Shaping a minibinder against a thioredoxin-dependent peroxiredoxin

The starting design is a 93-residue minibinder that rests its third and fourth helices and nearby loops against a thioredoxin-dependent peroxiredoxin from Thermoprotei. All structures and binding outcomes here come from prediction, not experiment.

Target sequence: MQCVEEGSLAPDFELADQDGKIFRLSSMRGKYVVLYFYPKAMTRGCTIEAIEFRDSYQKILSLGAVVVGVSKDSIDSIKKFSQKYGLPFTLLSDPEGVVIKQYCVQGPFGLARRVTFLIDDKGIVRKKWNKVNPLGHAMEVIKEIEALRGG

Starting binder sequence: GIERVRRRLIELFERARDEGIPRRAMLEIVRLLKELLRLKGEPDQEIKNLIDLLEFYIKNPDHKDLEENPDTGEKYIPLNEEAVRKLKDIVRQ

Backbone model:
Amino acid sequence: MQCVEEGSLAPDFELADQDGKIFRLSSMRGKYVVLYFYPKAMTRGCTIEAIEFRDSYQKILSLGAVVVGVSKDSIDSIKKFSQKYGLPFTLLSDPEGVVIKQYCVQGPFGLARRVTFLIDDKGIVRKKWNKVNPLGHAMEVIKEIEALRGG
Amino acid sequence: GIERVRRRLIELFERARDEGIPRRAMLEIVRLLKELLRLKGEPDQEIKNLIDLLEFYIKNPDHKDLEENPDTGEKYIPLNEEAVRKLKDIVRQ
Repeated sequence: MQCVEEGSLAPDFELADQDGKIFRLSSMRGKYVVLYFYPKAMTRGCTIEAIEFRDSYQKILSLGAVVVGVSKDSIDSIKKFSQKYGLPFTLLSDPEGVVIKQYCVQGPFGLARRVTFLIDDKGIVRKKWNKVNPLGHAMEVIKEIEALRGG
Repeated sequence: GIERVRRRLIELFERARDEGIPRRAMLEIVRLLKELLRLKGEPDQEIKNLIDLLEFYIKNPDHKDLEENPDTGEKYIPLNEEAVRKLKDIVRQ
């Protein structure tokens, strides 16, 4: 069994975003990707996490990174979530749990656990946060990107 | 103490294997999970995530993730064996 770990190439995938457009991970080469998995749109922890990424998003973009969130929610659900909280980044719908399973982040009820992967501009996983606390997580991620890009 | 709360949670998850988790069980599980956090005396994000999820379904009883017992009309979270195992693991940590 091979789960996604630090130092490995992040498995490629395609999922629809909140607007129904297909996202492919391998198309993001040249940028860092903050790929975060979360259990369920509109729940307390997931809302805190998304808002903190929203509020930090200009800084994340300035570091050459993008945020991509994945959950088992439907396209309609992630669209409502994005619209309600003004989320400027990509949310992806994995209703069959295929990517969630591929990344070994499946939790109870088949929903994703709260796990974040920082993927560099060559597609390599540089950091995995396996038990994310949503409070303060966006700053953790920024700190890690800064360390990797400039030391 | 803490072991009695864990044992009760495990019992509730095991009963839920056959019937799912109806709203009244969601309420009891949330109460016990909050007590478990208090007794542990340290953060446990997996328990917090589970509380958040159950409270979401408690507040949203018509959500499409919930199934309905056709004989009684009662809404419930459906479970399978893997879900029961994962729920037990969360509370045993």

The binder's I21, L50, L53, I77, L79 and L87 gather around F109, an aromatic residue on a target loop, while its K86, L87 and I90 lie against the target's neighbouring P108. A more polar region centres on the target's K40 and R44. Here the binder's F56 and Y57 lean on K40, its D65 forms a salt bridge with that lysine, and its D52 and E55 pair with R44. The binder's Q45 sits beside the target's V132 and N133.

Every swap is made in the binder, and each mutant is compared with the baseline, the best design up to that point.

1. What does L50K do in helix 3? Result: it is predicted to be tolerated, scoring about level with the baseline, which stays. Leucine rests against the target's F109, whereas lysine only grazes it, and the binder adopts a different pose. Lysine's long, flexible chain may let its charge reach water, but with the pose changed, the tie does not show that the original interface accepts it.

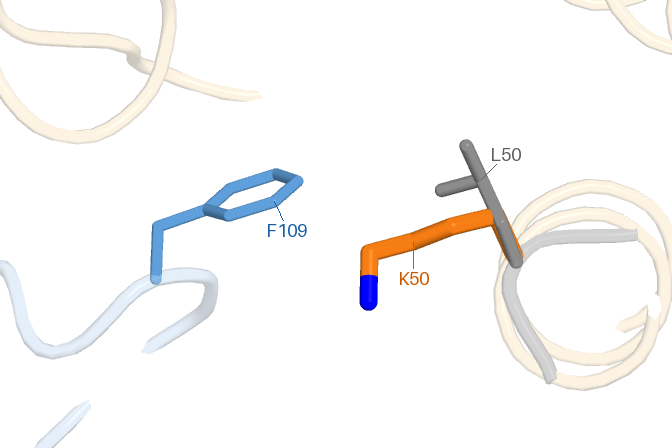
L50K beside target F109, with the two binders overlaid, the old side chain in gray, the new one in orange and the target in blue. Each close-up shows one of several predicted models, with close polar atoms joined by dashes; the discussion ignores those that don't recur across predictions.

2. How does L87N fare in helix 4? Result: computed binding goes down. Leucine touches both P108 and F109 on the target, but the polar asparagine keeps only P108. The binder's K86 also loses P108 and its hydrogen bond to the backbone of target Q106. New contacts from the binder's L50, L53 and L54 do not compensate, suggesting that these two target rings need a nonpolar partner here.

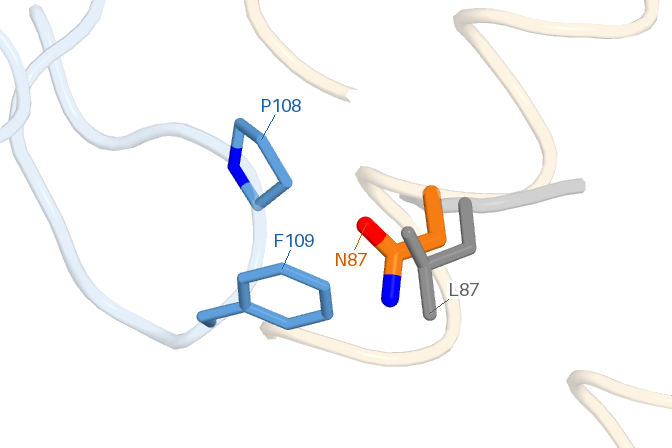
L87N with target residues P108 and F109.

3. What about an aromatic ring at the same position, L87F? Result: a large predicted loss. Where leucine fits against the target's P108 and F109, the mutant yields no reliable bound structure, so there are no new contacts to inspect. Taken with the asparagine result, this suggests that shape matters as well as hydrophobicity: phenylalanine may be too bulky and rigid.

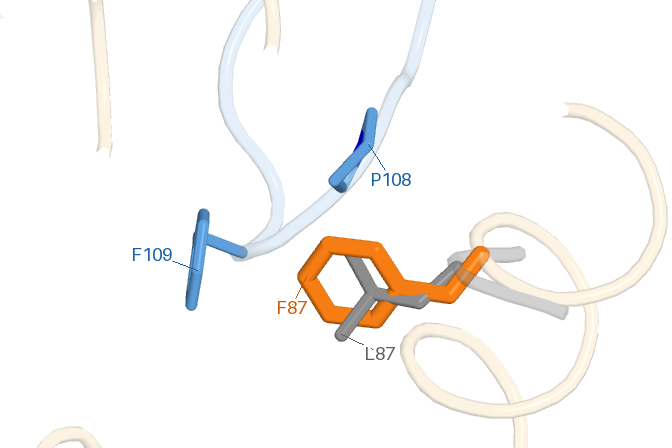
L87F with target residues P108 and F109.

4. What follows from N49W in helix 3? Result: the prediction is essentially unchanged, and the baseline keeps N49. Asparagine hydrogen-bonds to the target's R114; tryptophan gives that up and lies against the target's P39 and P108. Meanwhile, binder L50 leaves target F109 and binder F56 leaves target M42. The new ring contacts plausibly just offset what is lost.

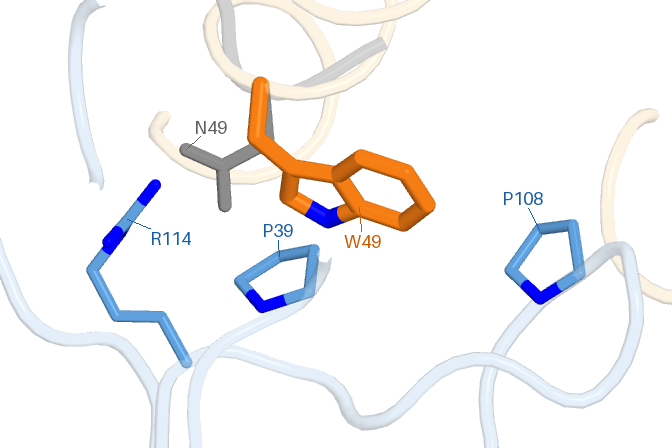
N49W with target residues P39, P108 and R114.

5. How do Q45S/D52E in helix 3 and A83L in helix 4 work together? Result: the mutant scores far below the baseline. Glutamine 45 contacts the target's V132 and N133, while the shorter serine only brushes K131 and V132. Glutamate 52 retains the aspartate's hydrogen bond to the backbone of target G45 but drops its salt bridge with R44. Leucine 83 reaches target F109 more fully than alanine does. Elsewhere some contacts form, but binder E55 loses target R44 and binder Y57 loses target K40. A weakened polar region could explain the decline, though no single swap can be blamed.

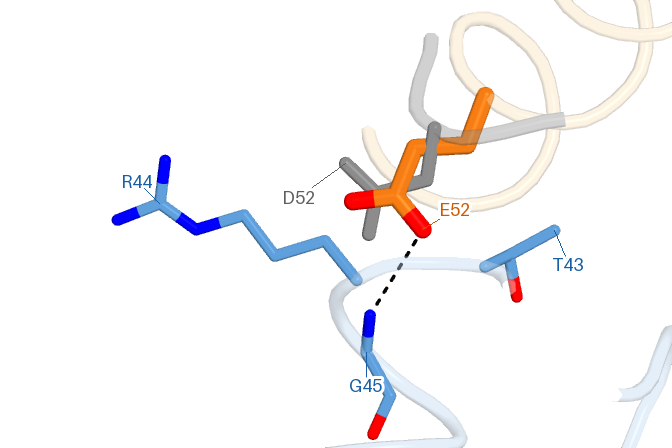
D52E with target residues T43, R44 and G45.

6. What happens with L53A/K64P/K86H, spanning helix 3, a loop and helix 4? Result: the combination is predicted to be severely damaging, and no dependable complex emerges. In the baseline, L53 reaches the target's K40, F109 and L111, K64 skims its S74 and S77, and K86 bonds to its Q106 backbone while lying along G107 and P108. Alanine removes nonpolar bulk, proline restricts the loop, and histidine lacks lysine's reach. Any of these could contribute.

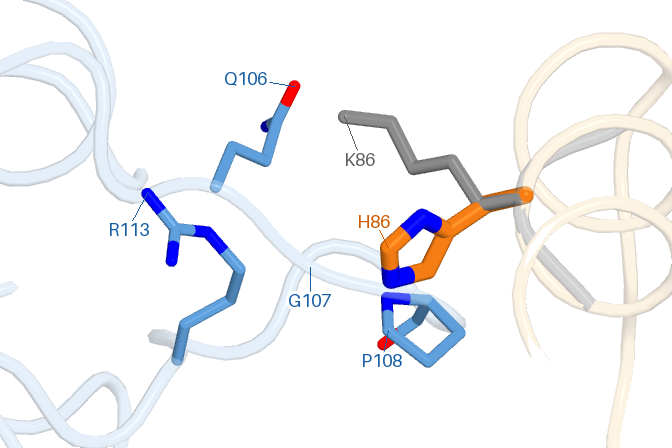
K86H overlaid on the baseline, with target residues Q106, G107, P108 and R113.

7. What is the effect of Q45E in helix 3? Result: a predicted gain, making this mutant the baseline. Glutamine touches the target's V132 and N133; glutamate keeps only N133. The binder's E55 loses its salt bridge with target R44 and its F56 loses target M42, but its K59 is also no longer close to the like charge of R44. The contacts do not clearly explain the gain. One possibility is that added negative charge suits a target surface bearing R114 and K131.

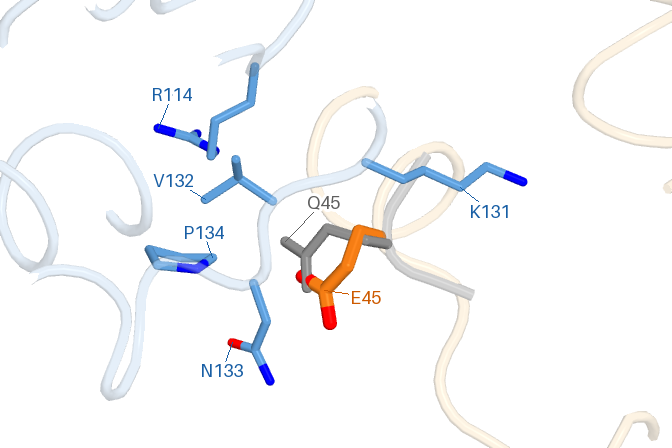
Q45E with target residues R114, K131, V132, N133 and P134.

8. Where does A83T in helix 4 lead? Result: computed binding goes up, and T83 joins E45 in the baseline. Alanine hardly reaches the target's F109. Threonine sits against both P108 and F109 and hydrogen-bonds to the F109 backbone. Its compact side chain offers a methyl for packing and a hydroxyl for bonding, which appears to outweigh binder L50's reduced contact with that target ring.

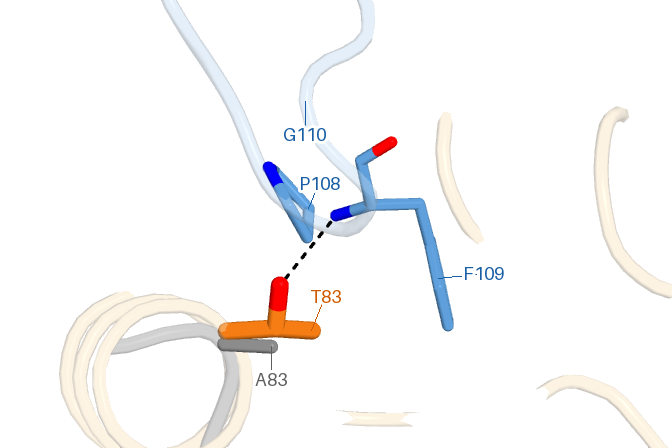
A83T with target residues P108, F109 and G110.

9. How does L53Q, alone in helix 3, compare? Result: it comes out far behind in the prediction. Leucine spans the target's K40, F109 and L111; glutamine holds only F109, and the binder sits differently. An amide is probably a poor match for this largely nonpolar surface, where it would shed water without finding good hydrogen-bond partners.

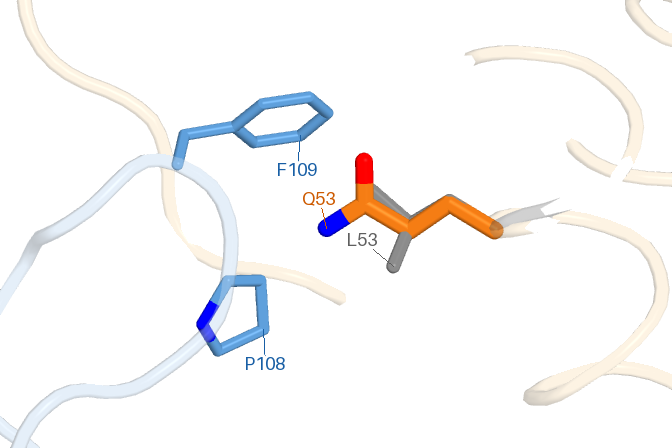
L53Q in overlaid binders, with target residues P108 and F109.

10. What does reversing a charge in helix 3 with D52R do? Result: the mutant scores below the baseline. In this baseline, aspartate hydrogen-bonds to the backbone of target G45. Arginine finds no lasting partner, and the pose changes. It cannot accept a hydrogen bond as aspartate does, and the target's nearby R44 may repel it.

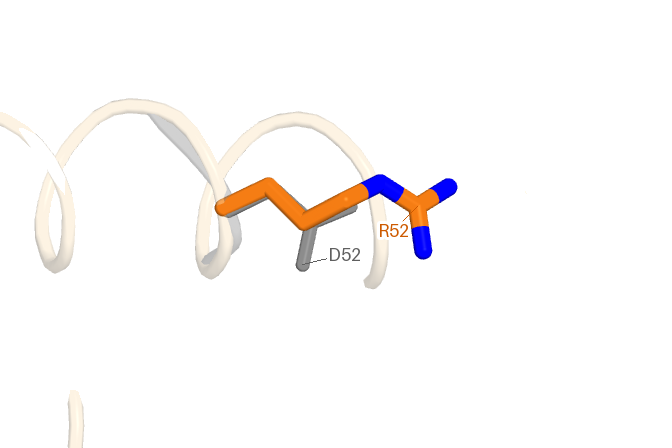
D52R with the two binders overlaid and no target residue near enough to draw.

11. What comes of L50D in helix 3? Result: computed binding drops sharply, and the binder has no trustworthy placement. By now L50 only grazes the target's F109, so losing that contact seems too small an explanation. Aspartate holds its charge close to the backbone, perhaps too near the nonpolar cluster, and it favors helices less than either leucine or the lysine tolerated on the starting design.

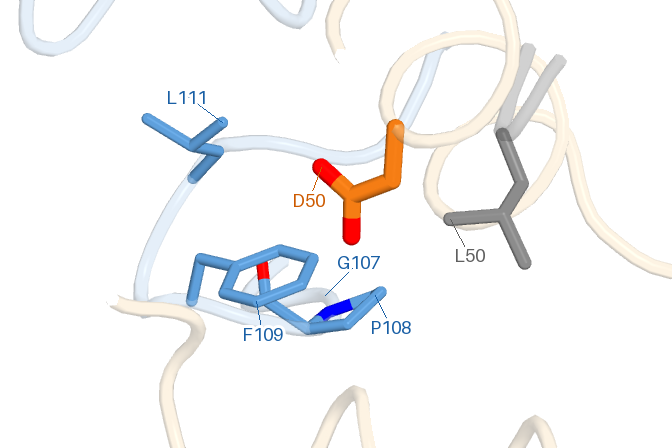
L50D overlaid on the baseline, with target residues G107, P108, F109 and L111.

12. How does Y57R play out in helix 3? Result: the swap is predicted to be highly damaging. Tyrosine lies against the target's K40, whereas the arginine mutant gives no convincing bound arrangement. An aromatic ring can cover lysine's hydrocarbon stem and interact favorably with its charge. Arginine would instead bring two positive groups together, a likely reason for the loss.

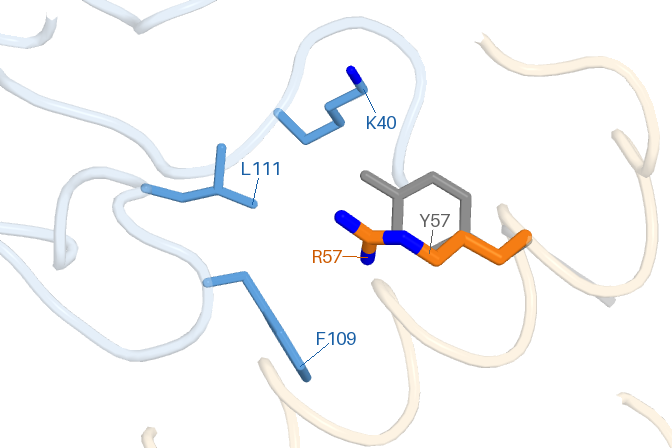
Y57R with target residues K40, F109 and L111.

13. What if helix 3 takes the neutral swap D52N? Result: a predicted loss. The aspartate's hydrogen bond to the backbone of target G45 disappears, asparagine makes no persistent contact, and the binder shifts. Since the two residues are nearly the same size, negative charge probably matters here. The earlier glutamate kept this bond, although its accompanying swaps obscure its own effect.

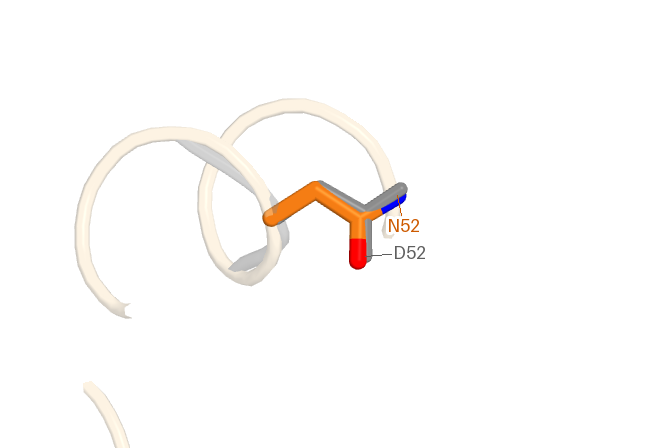
D52N with the two binders overlaid and no target residue near enough to draw.

14. What does E45R bring to helix 3? Result: it comes out behind in the prediction. Glutamate rests against the target's N133, but arginine settles on no target residue and the binder changes pose. With glutamate ahead of both glutamine and arginine, the likely lesson is that this position prefers an acid near the target's basic residues.

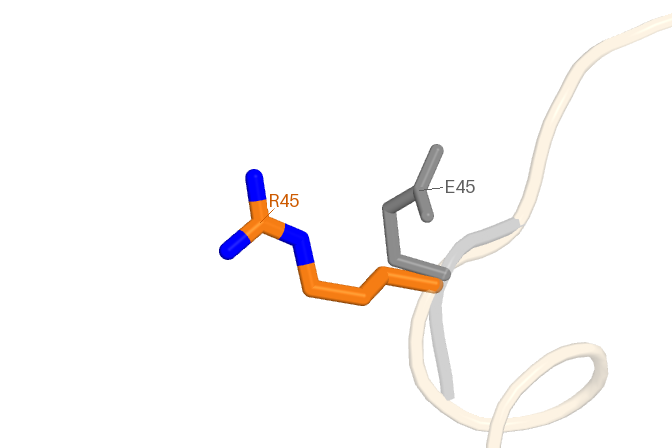
E45R with the two binders overlaid and no target residue near enough to draw.

15. How does T83M do in helix 4? Result: it scores far below the baseline. Methionine still touches the target's F109 but gives up threonine's backbone hydrogen bond and its contact with P108. Binder K86 also loses target Q106 and P108, and added contacts from binder L50 and L53 do not make up for this. A long side chain may push helix 4 out of place, which would also fit the mutant carrying A83L without proving that swap responsible.

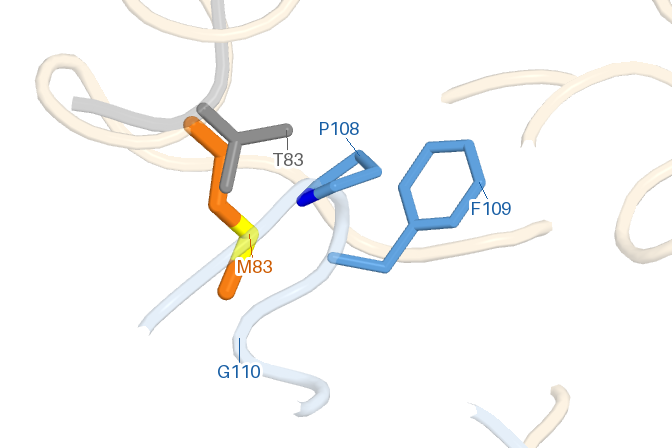
T83M with target residues P108, F109 and G110.

16. What do E46D/L53I in helix 3 and L79V in a loop do together? Result: the combination is predicted to be advantageous and becomes the baseline. Glutamate 46 forms a salt bridge with the target's R113; the shorter aspartate instead nestles against K131 and pairs with its charge. Isoleucine 53 keeps the target's F109 and L111 while trading K40 for P39. Valine 79, like leucine, touches target F109. Binder D52 also regains its salt bridge with target R44. These swaps preserve chemistry while altering shape, perhaps refining the fit, but their separate contributions are unknown.

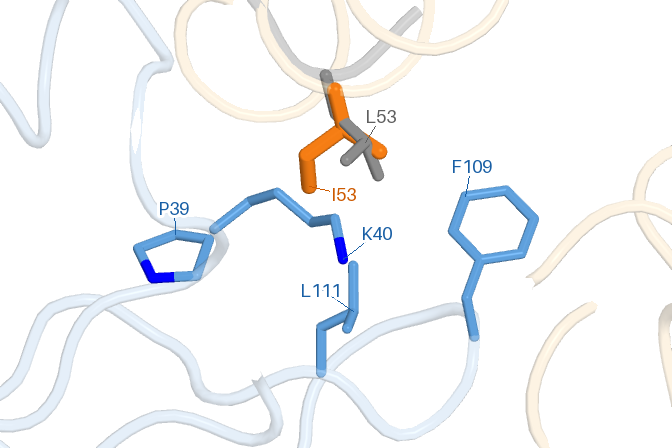
L53I with target residues P39, K40, F109 and L111.

The best design overall carries Q45E/E46D/L53I/L79V/A83T. It scores far above the start in predicted binding, and its interface is modelled with confidence.

Final binder sequence: GIERVRRRLIELFERARDEGIPRRAMLEIVRLLKELLRLKGEPDEDIKNLIDILEFYIKNPDHKDLEENPDTGEKYIPVNEETVRKLKDIVRQ

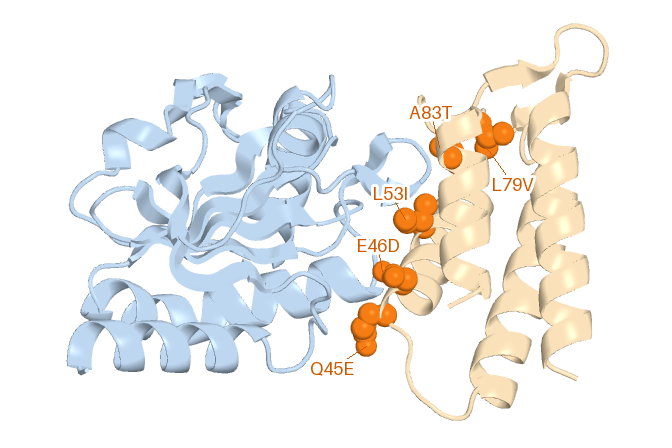
The final complex, with the target in pale blue, the binder in pale orange and side chains that differ from the start as orange spheres.

For this target, the predictions favor a closely fitted, mostly nonpolar cradle around its P108 and F109. On the binder, that means leucine or isoleucine at 53, leucine at 87, and a threonine at 83 that also bonds to the target backbone. The binder's I21, L54, I77, V79 and I90 complete the cradle, and its K86 bonds to the backbone of target Q106.

Around this centre, the predictions favor acids facing the target's basic surface: binder E45 beside target N133, D52 at target R44 and G45, and, as part of a combined change, D46 at target K131. The target's K40 is well served by the binder's aromatic Y57, with F56 and D65 alongside. Binder position 49 is more permissive, accepting asparagine or tryptophan.

The binder changes that the predictions disfavor are arginine at 45, 52 or 57, loss of the charge at 52, aspartate at 50, polar amides at 53 or 87, and oversized side chains such as methionine at 83 or phenylalanine at 87.